The target was an acetyltransferase (GNAT) family protein from Eubacteriales.

Target sequence: MSITIYNDCDEQEFINSVRINGLLKHNMKRTNGKLKVPDIEFTNIARNDKGDIVGGVSGSTYLSSLEVEVLWVQEAYRGQKIASRLLEVIEHQAITAGCQIAHLTTYSFQAPLFYQKQGYVICGEVDGFPDDIRLYTLKKQL

Starting minibinder sequence: HRKVELETKDYIVSLILDKDSEAVHVNIYSKKDKGKLLIEVSLGLPGPEDVVEAKAENKSENKVLIRLTEKDGDVSSFLFRILQ

The two are predicted to dock like this:
Amino acid sequence: MSITIYNDCDEQEFINSVRINGLLKHNMKRTNGKLKVPDIEFTNIARNDKGDIVGGVSGSTYLSSLEVEVLWVQEAYRGQKIASRLLEVIEHQAITAGCQIAHLTTYSFQAPLFYQKQGYVICGEVDGFPDDIRLYTLKKQL
Amino acid sequence: HRKVELETKDYIVSLILDKDSEAVHVNIYSKKDKGKLLIEVSLGLPGPEDVVEAKAENKSENKVLIRLTEKDGDVSSFLFRILQ
């Protein structure tokens, strides 16, 4: 038997054979079905009284953990604790679903101090980016 | 508790908006598989009494979107992946 590596871009074949029937099934078998939290994507939007979107938070569950993927508040609305309220909302959704940990990444020029104030701790760092930029991994026990 | 039943092409979604626990309790049933329970989960939701609209739709054959709108316009969305 010979193995040949192709530069083939059939996205659906890759998704079905490698991601779903490969890695995802492997992960389900390795956890022996003990992780009971379903895979959920959360999206929460805050609006002003005119109906404009002023901020939002999104994340997803996997392996009974929450990954916070996006948290943003319009500059004009900052300083009103909207970001902390949005983060509390998605954390509460995850806690009630049975997640035990929340984690995220943020760059050194973004808001690492905000997350630390919300109870996250830095647990990892990638350096070597241009301009002394760093990528922090943060976690919070839920 | 307020109870809401929603129907999509392939699923029945039962929501219980629970003020006492500040949560929404979500059950998703298969229509194709004789009402088999596929998802059972509780999700934190402060102020469930403020929900004024609940919608559900198939985003794909195996993804169900649930959207809750509160009276102040805030929206919470939950996209469930159904593993068969």
């Amino acid at each position: 038997m010979s193995i040949t590596i192709y530069n083939d871009c059939d996205e659906q074949e890759f998704i079905n054979s490698v991601r779903i029937n490969g890695l995802l099934k492997h992960n389900m078998k390795r956890t022996n079905g003990k992780l009971k939290v379903p895979d959920i994507e959360f999206t929460n939007i805050a609006r002003n009284d005119k109906g404009d979107i002023v901020g939002g938070v999104s994340g997803s569950t996997y392996l009974s953990s929450l990954e916070v993927e996006v948290l943003w508040v319009q500059e004009a609305y900052r300083g009103q604790k909207i970001a902390s309220r949005l983060l509390e909302v998605i954390e509460h959704q995850a806690i009630t679903a049975g997640c035990q940990i929340a984690h995220l990444t943020t760059y050194s020029f973004q808001a690492p101090l905000f997350y630390q104030k919300q109870g996250y701790v830095i647990c990892g760092e990638v350096d070597g980016f241009p301009d002394d930029i760093r990528l922090y991994t943060l976690k919070k026990q839920l | 508790h307020r109870k809401v039943e929603l129907e999509t092409k392939d699923y029945i979604v039962s929501l219980i908006l629970d003020k006492d626990s500040e949560a929404v309790h979500v059950n998703i049933y298969s229509k194709k598989d004789k009402g088999k329970l596929l998802i059972e989960v509780s999700l934190g939701l402060p102020g469930p009494e403020d929900v004024v609209e609940a919608k559900a739709e198939n985003k794909s054959e195996n993804k169900v979107l649930i959207r809750l709108t509160e009276k102040d316009g805030d929206v919470s969305s939950f996209l469930f992946r159904i593993l068969q």

Every structure and binding outcome described here was computed by a model, and none was measured.

The first variant carried V41->W in strand 4 of the binder, where the valine had rested against target residues P38, I40 and A97. If the binder took on this substitution, its engagement with the target was predicted to be severely impaired. No reliable bound arrangement emerged. The bulky indole probably could not fit a space that suited a small branched side chain. The starting design remained the incumbent, the best design so far.

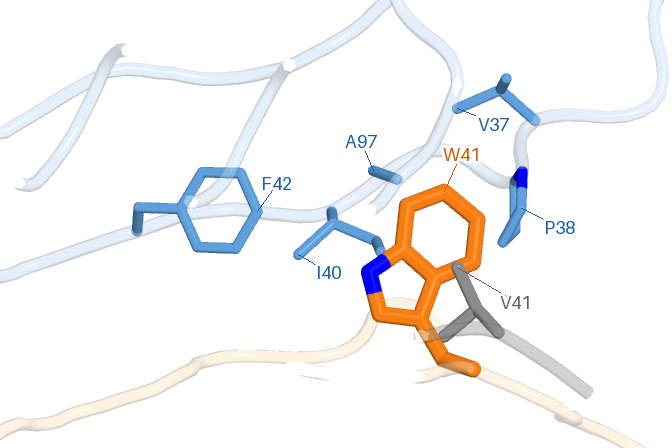
V41->W is shown with the old side chain in gray, the new one in orange, and target residues V37, P38, I40, F42 and A97 in blue. Throughout, dashed lines are the polar contacts of just the one model drawn; the discussion ignores those that don't recur across predictions.

The next variant combined I39->V and G44->N, both in strand 4. Binder I39 had packed against target P38, and the backbone of G44 had hydrogen-bonded to target T96. Predicted affinity after these substitutions was greatly reduced, and the binder could not be placed with confidence. The shorter valine may have lost nonpolar contact, or asparagine may have crowded a spot suited to glycine, but neither change was tested alone.

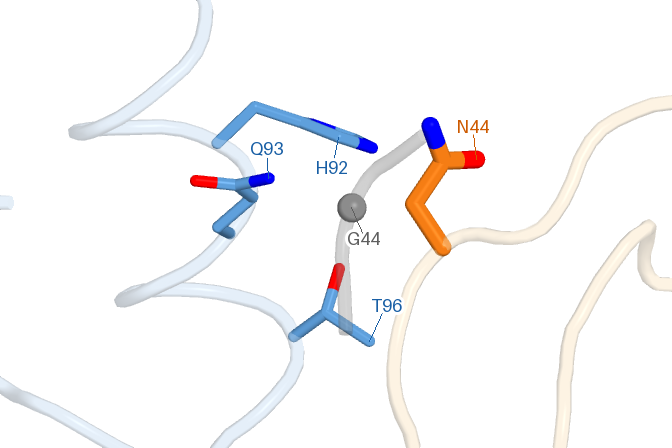
G44->N is shown beside target H92, Q93 and T96.

Consider F80->V, in strand 7, where the binder's phenylalanine had lain against target I40. In the model, it hurt binding. Valine still touched I40, so the likely cost was the smaller nonpolar surface it could bury compared with an aromatic ring.

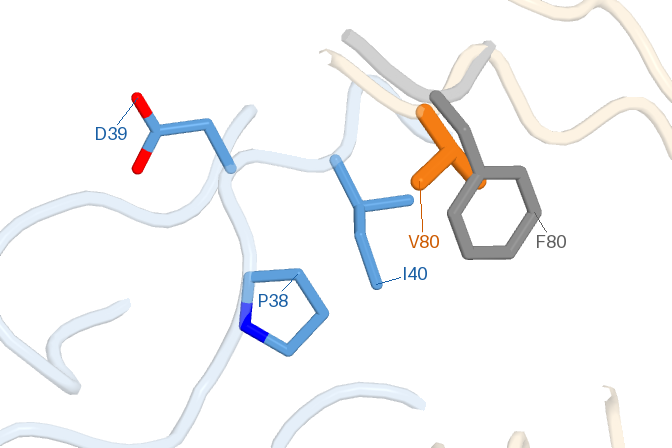
F80->V is shown with target P38, D39 and I40.

The substitution A23->Q lengthened a residue in binder strand 3 that had only grazed target T96. With it, the modelled complex seemed more loosely bound. Glutamine did pack against T96, so the contacts alone did not explain the decline. Confining a flexible polar side chain may have cost more than the added packing returned.

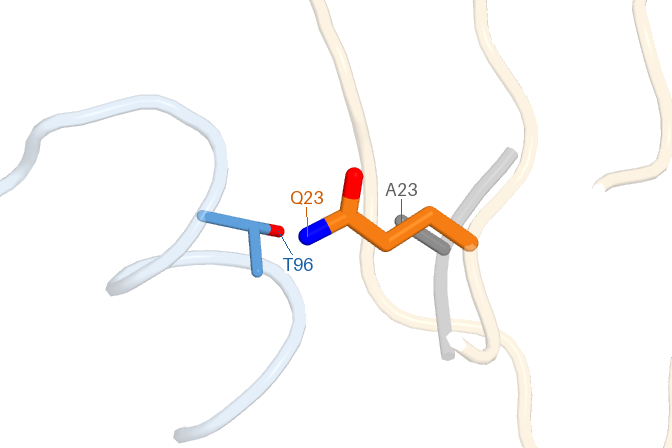
A23->Q is shown next to target T96.

In strand 4, L43->F replaced a binder leucine that had packed against target F42. Placed in the incumbent, it appeared strongly unfavorable to predicted binding. The model found no convincing way to seat the binder. Although aromatic rings can pair well, this site probably lacked room for a larger, more rigid side chain.

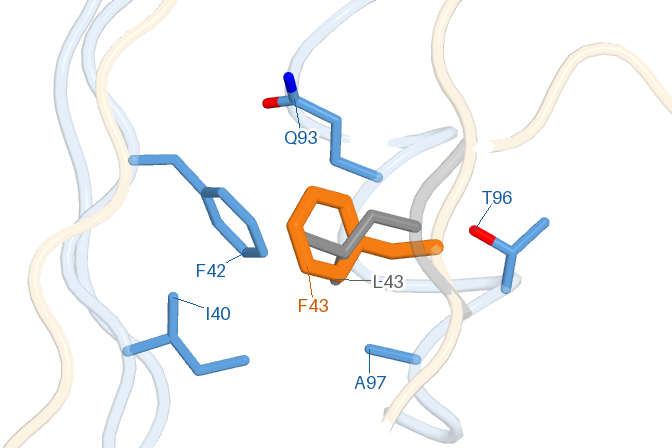
L43->F is shown among target I40, F42, Q93, T96 and A97.

Another variant, L43->I, exchanged the same leucine beside target F42 for its isomer. If the binder adopted isoleucine, its engagement was expected to be enhanced. I43 kept the F42 contact and also reached target Q93. Elsewhere, binder P46 settled against target H92, while binder F78 lost its contact with Q93. Moving the branch point closer to the backbone probably improved the fit without adding volume. This variant became the incumbent.

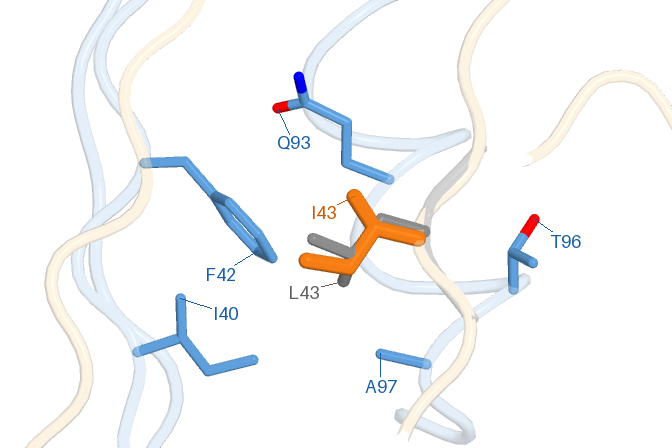
L43->I is shown among target I40, F42, Q93, T96 and A97.

The substitutions D74->Y and F78->V were made together in strand 7. Binder D74 had lightly brushed target I45, A46 and R47, and F78 had rested on target F42. Computed affinity for the pair was reduced. Y74 made only glancing contact with I45 and A46, and V78 still touched F42. The smaller valine may have covered F42 less well, or removing the acid near R47 may have mattered; the two effects could not be separated.

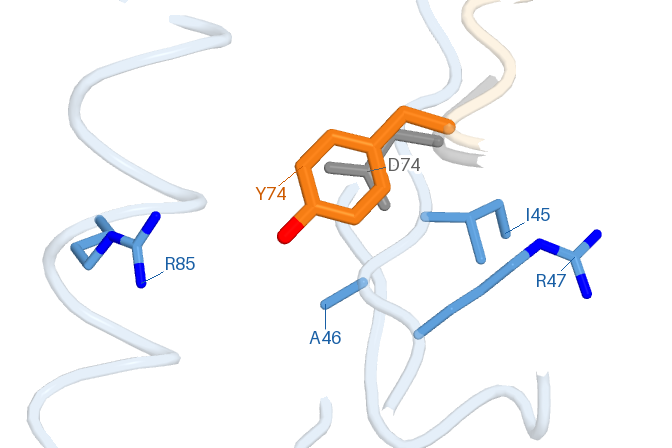
D74->Y is shown with target I45, A46, R47 and R85.

Take G73->Y, which added a large side chain to a strand 7 residue whose backbone had hydrogen-bonded to target R47. It was predicted to help binding. Tyrosine kept that bond and gained no steady contact, so the interface offered no direct explanation. One possibility was that replacing a flexible glycine steadied the strand. Y73 joined I43 in the incumbent.

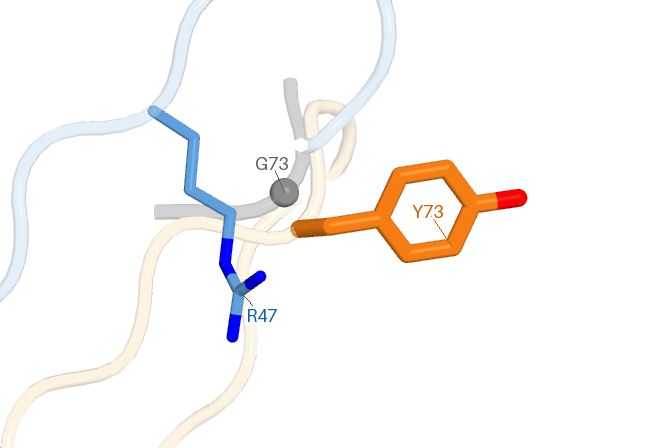
G73->Y is shown beside target R47.

Farther along strand 7, S77->N altered a binder residue that had paired with target T43 through a hydrogen bond between their backbones. With asparagine there, the computed complex seemed far more loosely bound, and no dependable binding geometry was found. Asparagine could in principle make the same backbone bond, but it is larger than serine and less at home in a β-strand, so it may have disturbed the pairing.

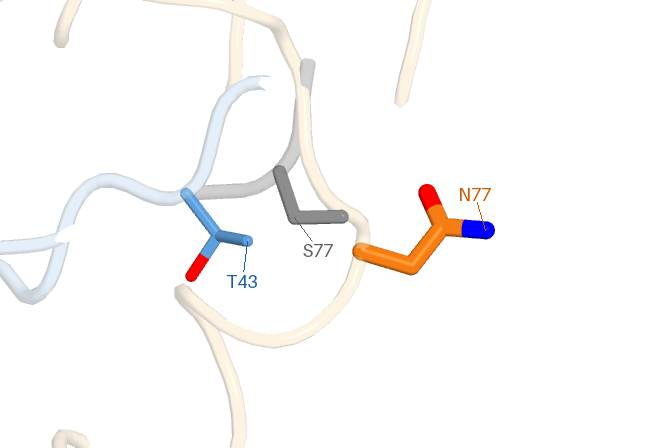
S77->N is shown near target T43, with the variant laid onto the earlier design's pose.

The next variant joined Y73->H with V75->E. The backbone of binder Y73 had bonded to target R47, and that of V75 to the backbone of target I45. Introduced into the incumbent, the pair appeared favorable to modelled binding. Both bonds survived, while H73 packed against R47 and E75 formed a salt bridge with it. Closer engagement of this arginine plausibly explained the gain, although neither substitution could be credited alone. Both were carried forward.

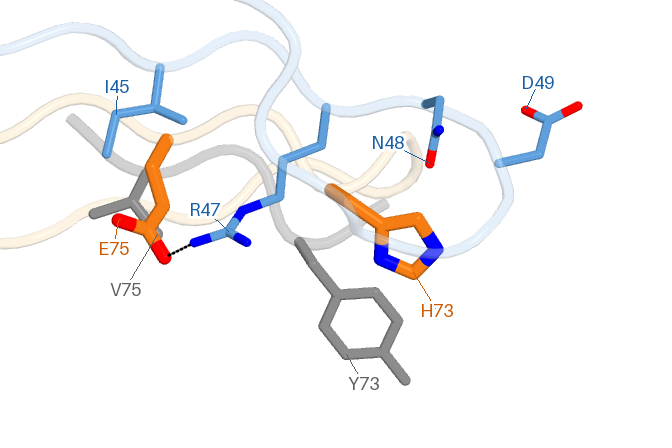
V75->E and Y73->H are shown with target I45, R47, N48 and D49.

The substitution D74->N removed the charge from a binder residue that by now hydrogen-bonded to the backbone of target R47. If the binder took on the amide, its engagement was predicted to be roughly preserved. N74 made the same bond, suggesting that this contact did not require a negative charge. The incumbent stayed as it was.

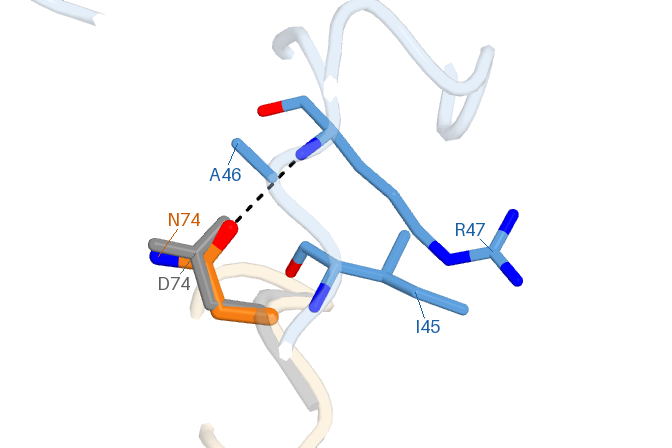
D74->N is shown beside target I45, A46 and R47.

A broader variant combined Y29->F, L45->F, E70->Q and E75->V. Binder Y29 in strand 3 and E70 in strand 6 had made no lasting target contact, and loop residue L45 had only skimmed target H92. E75 had paired with the backbone of target I45 and formed the salt bridge to R47. Predicted affinity after these substitutions was reduced. V75 kept the backbone bond but lost the salt bridge, F45 still only skimmed H92, and F29 and Q70 stayed out of steady contact. The lost charge pair may have contributed, but so may effects of the other changes on the binder's own fold.

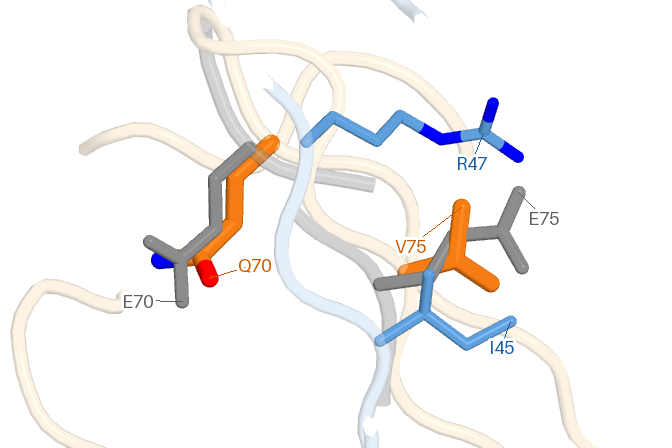
E75->V and E70->Q are shown with target I45 and R47.

Now consider D74->N together with E75->T. Binder D74 had bonded to the backbone of target R47, while E75 had engaged that residue's charge and the backbone of target I45. The pair made little difference to computed binding and was not retained. Both hydrogen bonds persisted, but the salt bridge disappeared. Since D74->N alone had been neutral, the bridge appeared dispensable, at least when replaced by threonine, a polar residue well suited to strands.

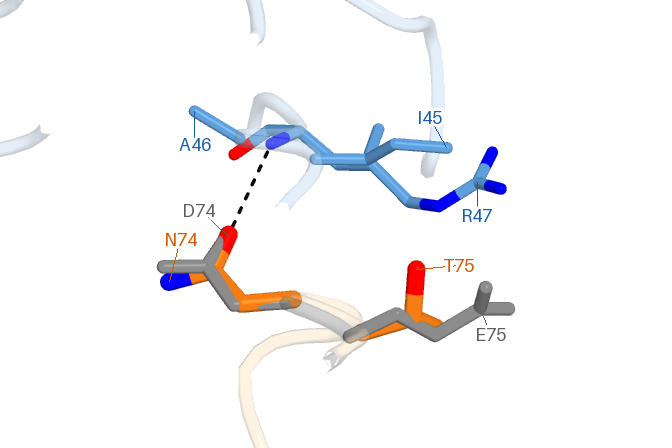
E75->T and D74->N are shown with target I45, A46 and R47.

In binder strand 5, E53->K reversed the charge of a residue that had no persistent contact with the target. With lysine, the modelled complex seemed about as tightly bound. K53 made no steady contact either, and presumably lay too far from the interface to matter. The incumbent kept E53.

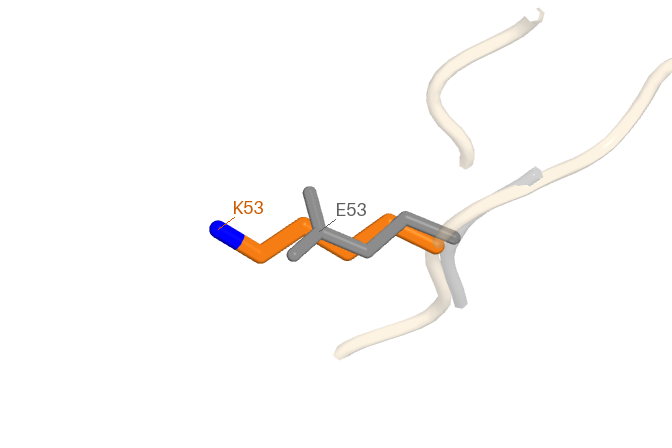
E53->K is shown with no target residue close enough to be drawn.

The substitution R81->K changed a strand 7 residue that had engaged target D39 through backbone pairing, packing and a salt bridge. Placed in the incumbent, it seemed inconsequential for predicted binding. K81 kept the backbone bond and packing with D39, but also lay against target E41 and moved its salt bridge there. One acidic partner apparently served about as well as the other. R81 was retained.

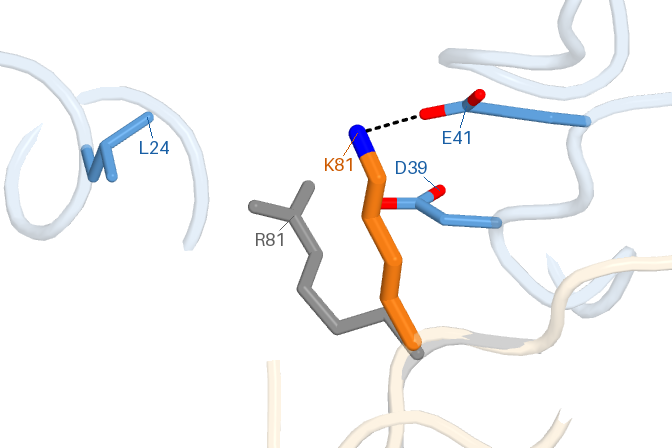
R81->K is shown with target L24, D39 and E41.

Another variant paired A23->T with F80->W. Binder A23 had scarcely reached target T96, whereas F80 had packed against target I40. If the binder took on both, its engagement was expected to be severely impaired. No trustworthy complex was obtained. Tryptophan may have been too large for the space beside I40, but enlarging position 23 had already been unfavorable once, so threonine could also have been responsible.

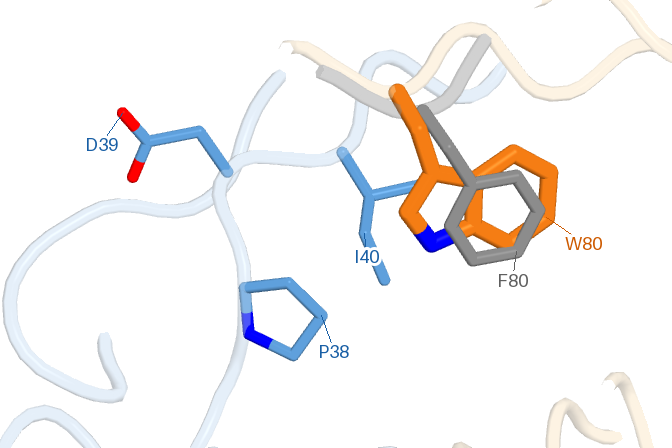
F80->W is shown with target P38, D39 and I40.

The substitution F78->R put a charged side chain in place of the strand 7 ring that had rested on target F42. Modelled affinity afterward was sharply reduced. R78 gave up that packing and hydrogen-bonded to target N44. The bonds from binder S76 to N44 and from the backbone of binder H73 to target R47 were lost, although binder V41 regained packing against target I40. Arginine probably suited the nonpolar patch poorly and unsettled the neighboring stretch of strand.

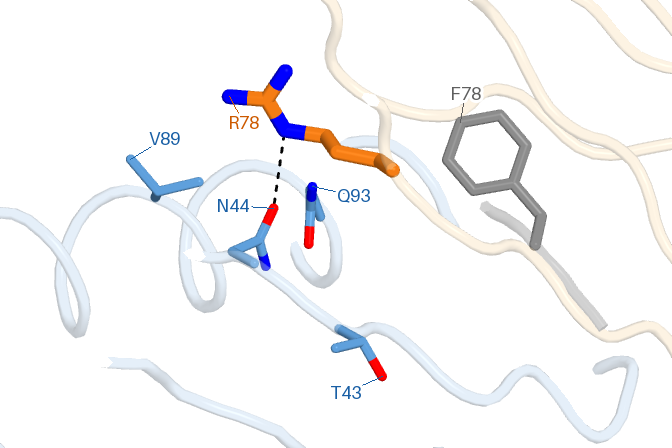
F78->R is shown with target T43, N44, V89 and Q93, with the old binder laid onto the new pose.

Consider next the combination of P46->D, N58->Q, H73->G and D74->N. Binder loop residue P46 had packed against target H92, and N58 in strand 5 had lacked any steady target contact. H73 had packed against target R47 and bonded to it through its own backbone, while D74 had bonded to the backbone of R47. Together, the substitutions were predicted to help binding, and the variant became the incumbent. D46 now hydrogen-bonded to H92, and Q58 remained out of contact. G73 and N74 kept the bonds to R47, although the histidine's packing was gone. The new polar contact with H92 was a plausible source of the gain, but no variant isolated it.

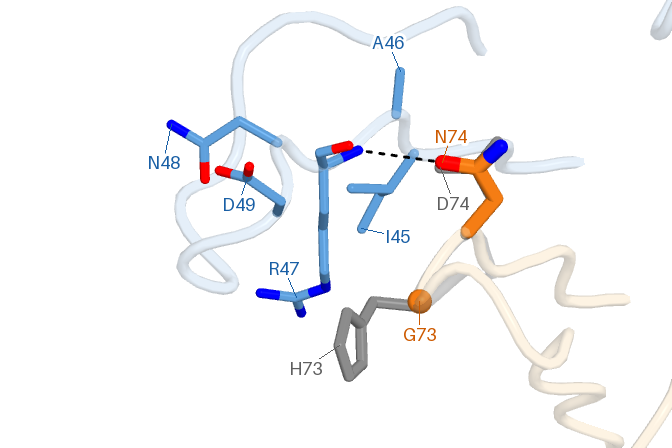
D74->N and H73->G are shown with target I45, A46, R47, N48 and D49.

This variant was the best design overall. Its interface was modelled with confidence, and it was predicted to bind far better than the starting design. It carried L43->I, P46->D, N58->Q, D74->N and V75->E, with position 73 returned to glycine.

Final sequence: HRKVELETKDYIVSLILDKDSEAVHVNIYSKKDKGKLLIEVSIGLDGPEDVVEAKAEQKSENKVLIRLTEKDGNESSFLFRILQ

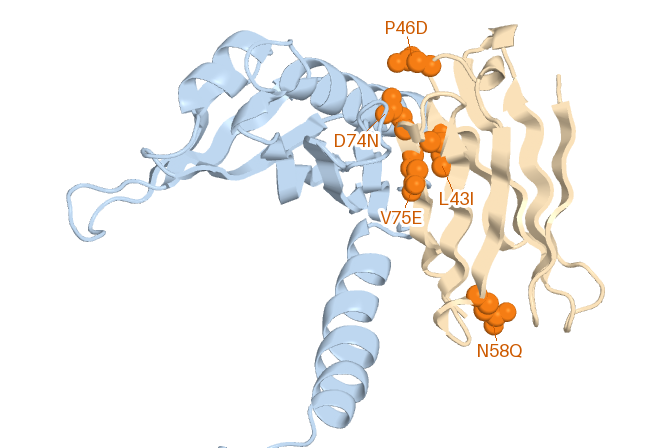
The whole final complex is shown with the target in pale blue, the binder in pale orange, and the side chains that differ from the start as orange spheres.

The predictions favored a binder that laid strand 7 along the target's own strand and adjoining loop. The backbones of binder positions 75, 77, 79 and 81 paired with target I45, T43, E41 and D39, respectively, supported by hydrogen bonds from binder S76 to target N44 and from the backbone of binder S42 to that of target A97. Beside this pairing, the target favored nonpolar side chains of closely matched size: binder I39 and V41 against P38, I43 against F42 and Q93, and phenylalanines at 78 and 80 against F42 and I40.

At the edges, the predictions accommodated polar residues and allowed more choice. The best design offered D46 to target H92, while position 74 accepted aspartate or asparagine, 75 accepted glutamate or threonine, and 81 accepted arginine or lysine near the target's acids. Position 73 kept its backbone bond to target R47 as glycine, tyrosine or histidine. The changes to avoid, by the same predictions, were large aromatics at 41 or 43, valine at 80, arginine at 78, asparagine at 77 and glutamine at 23.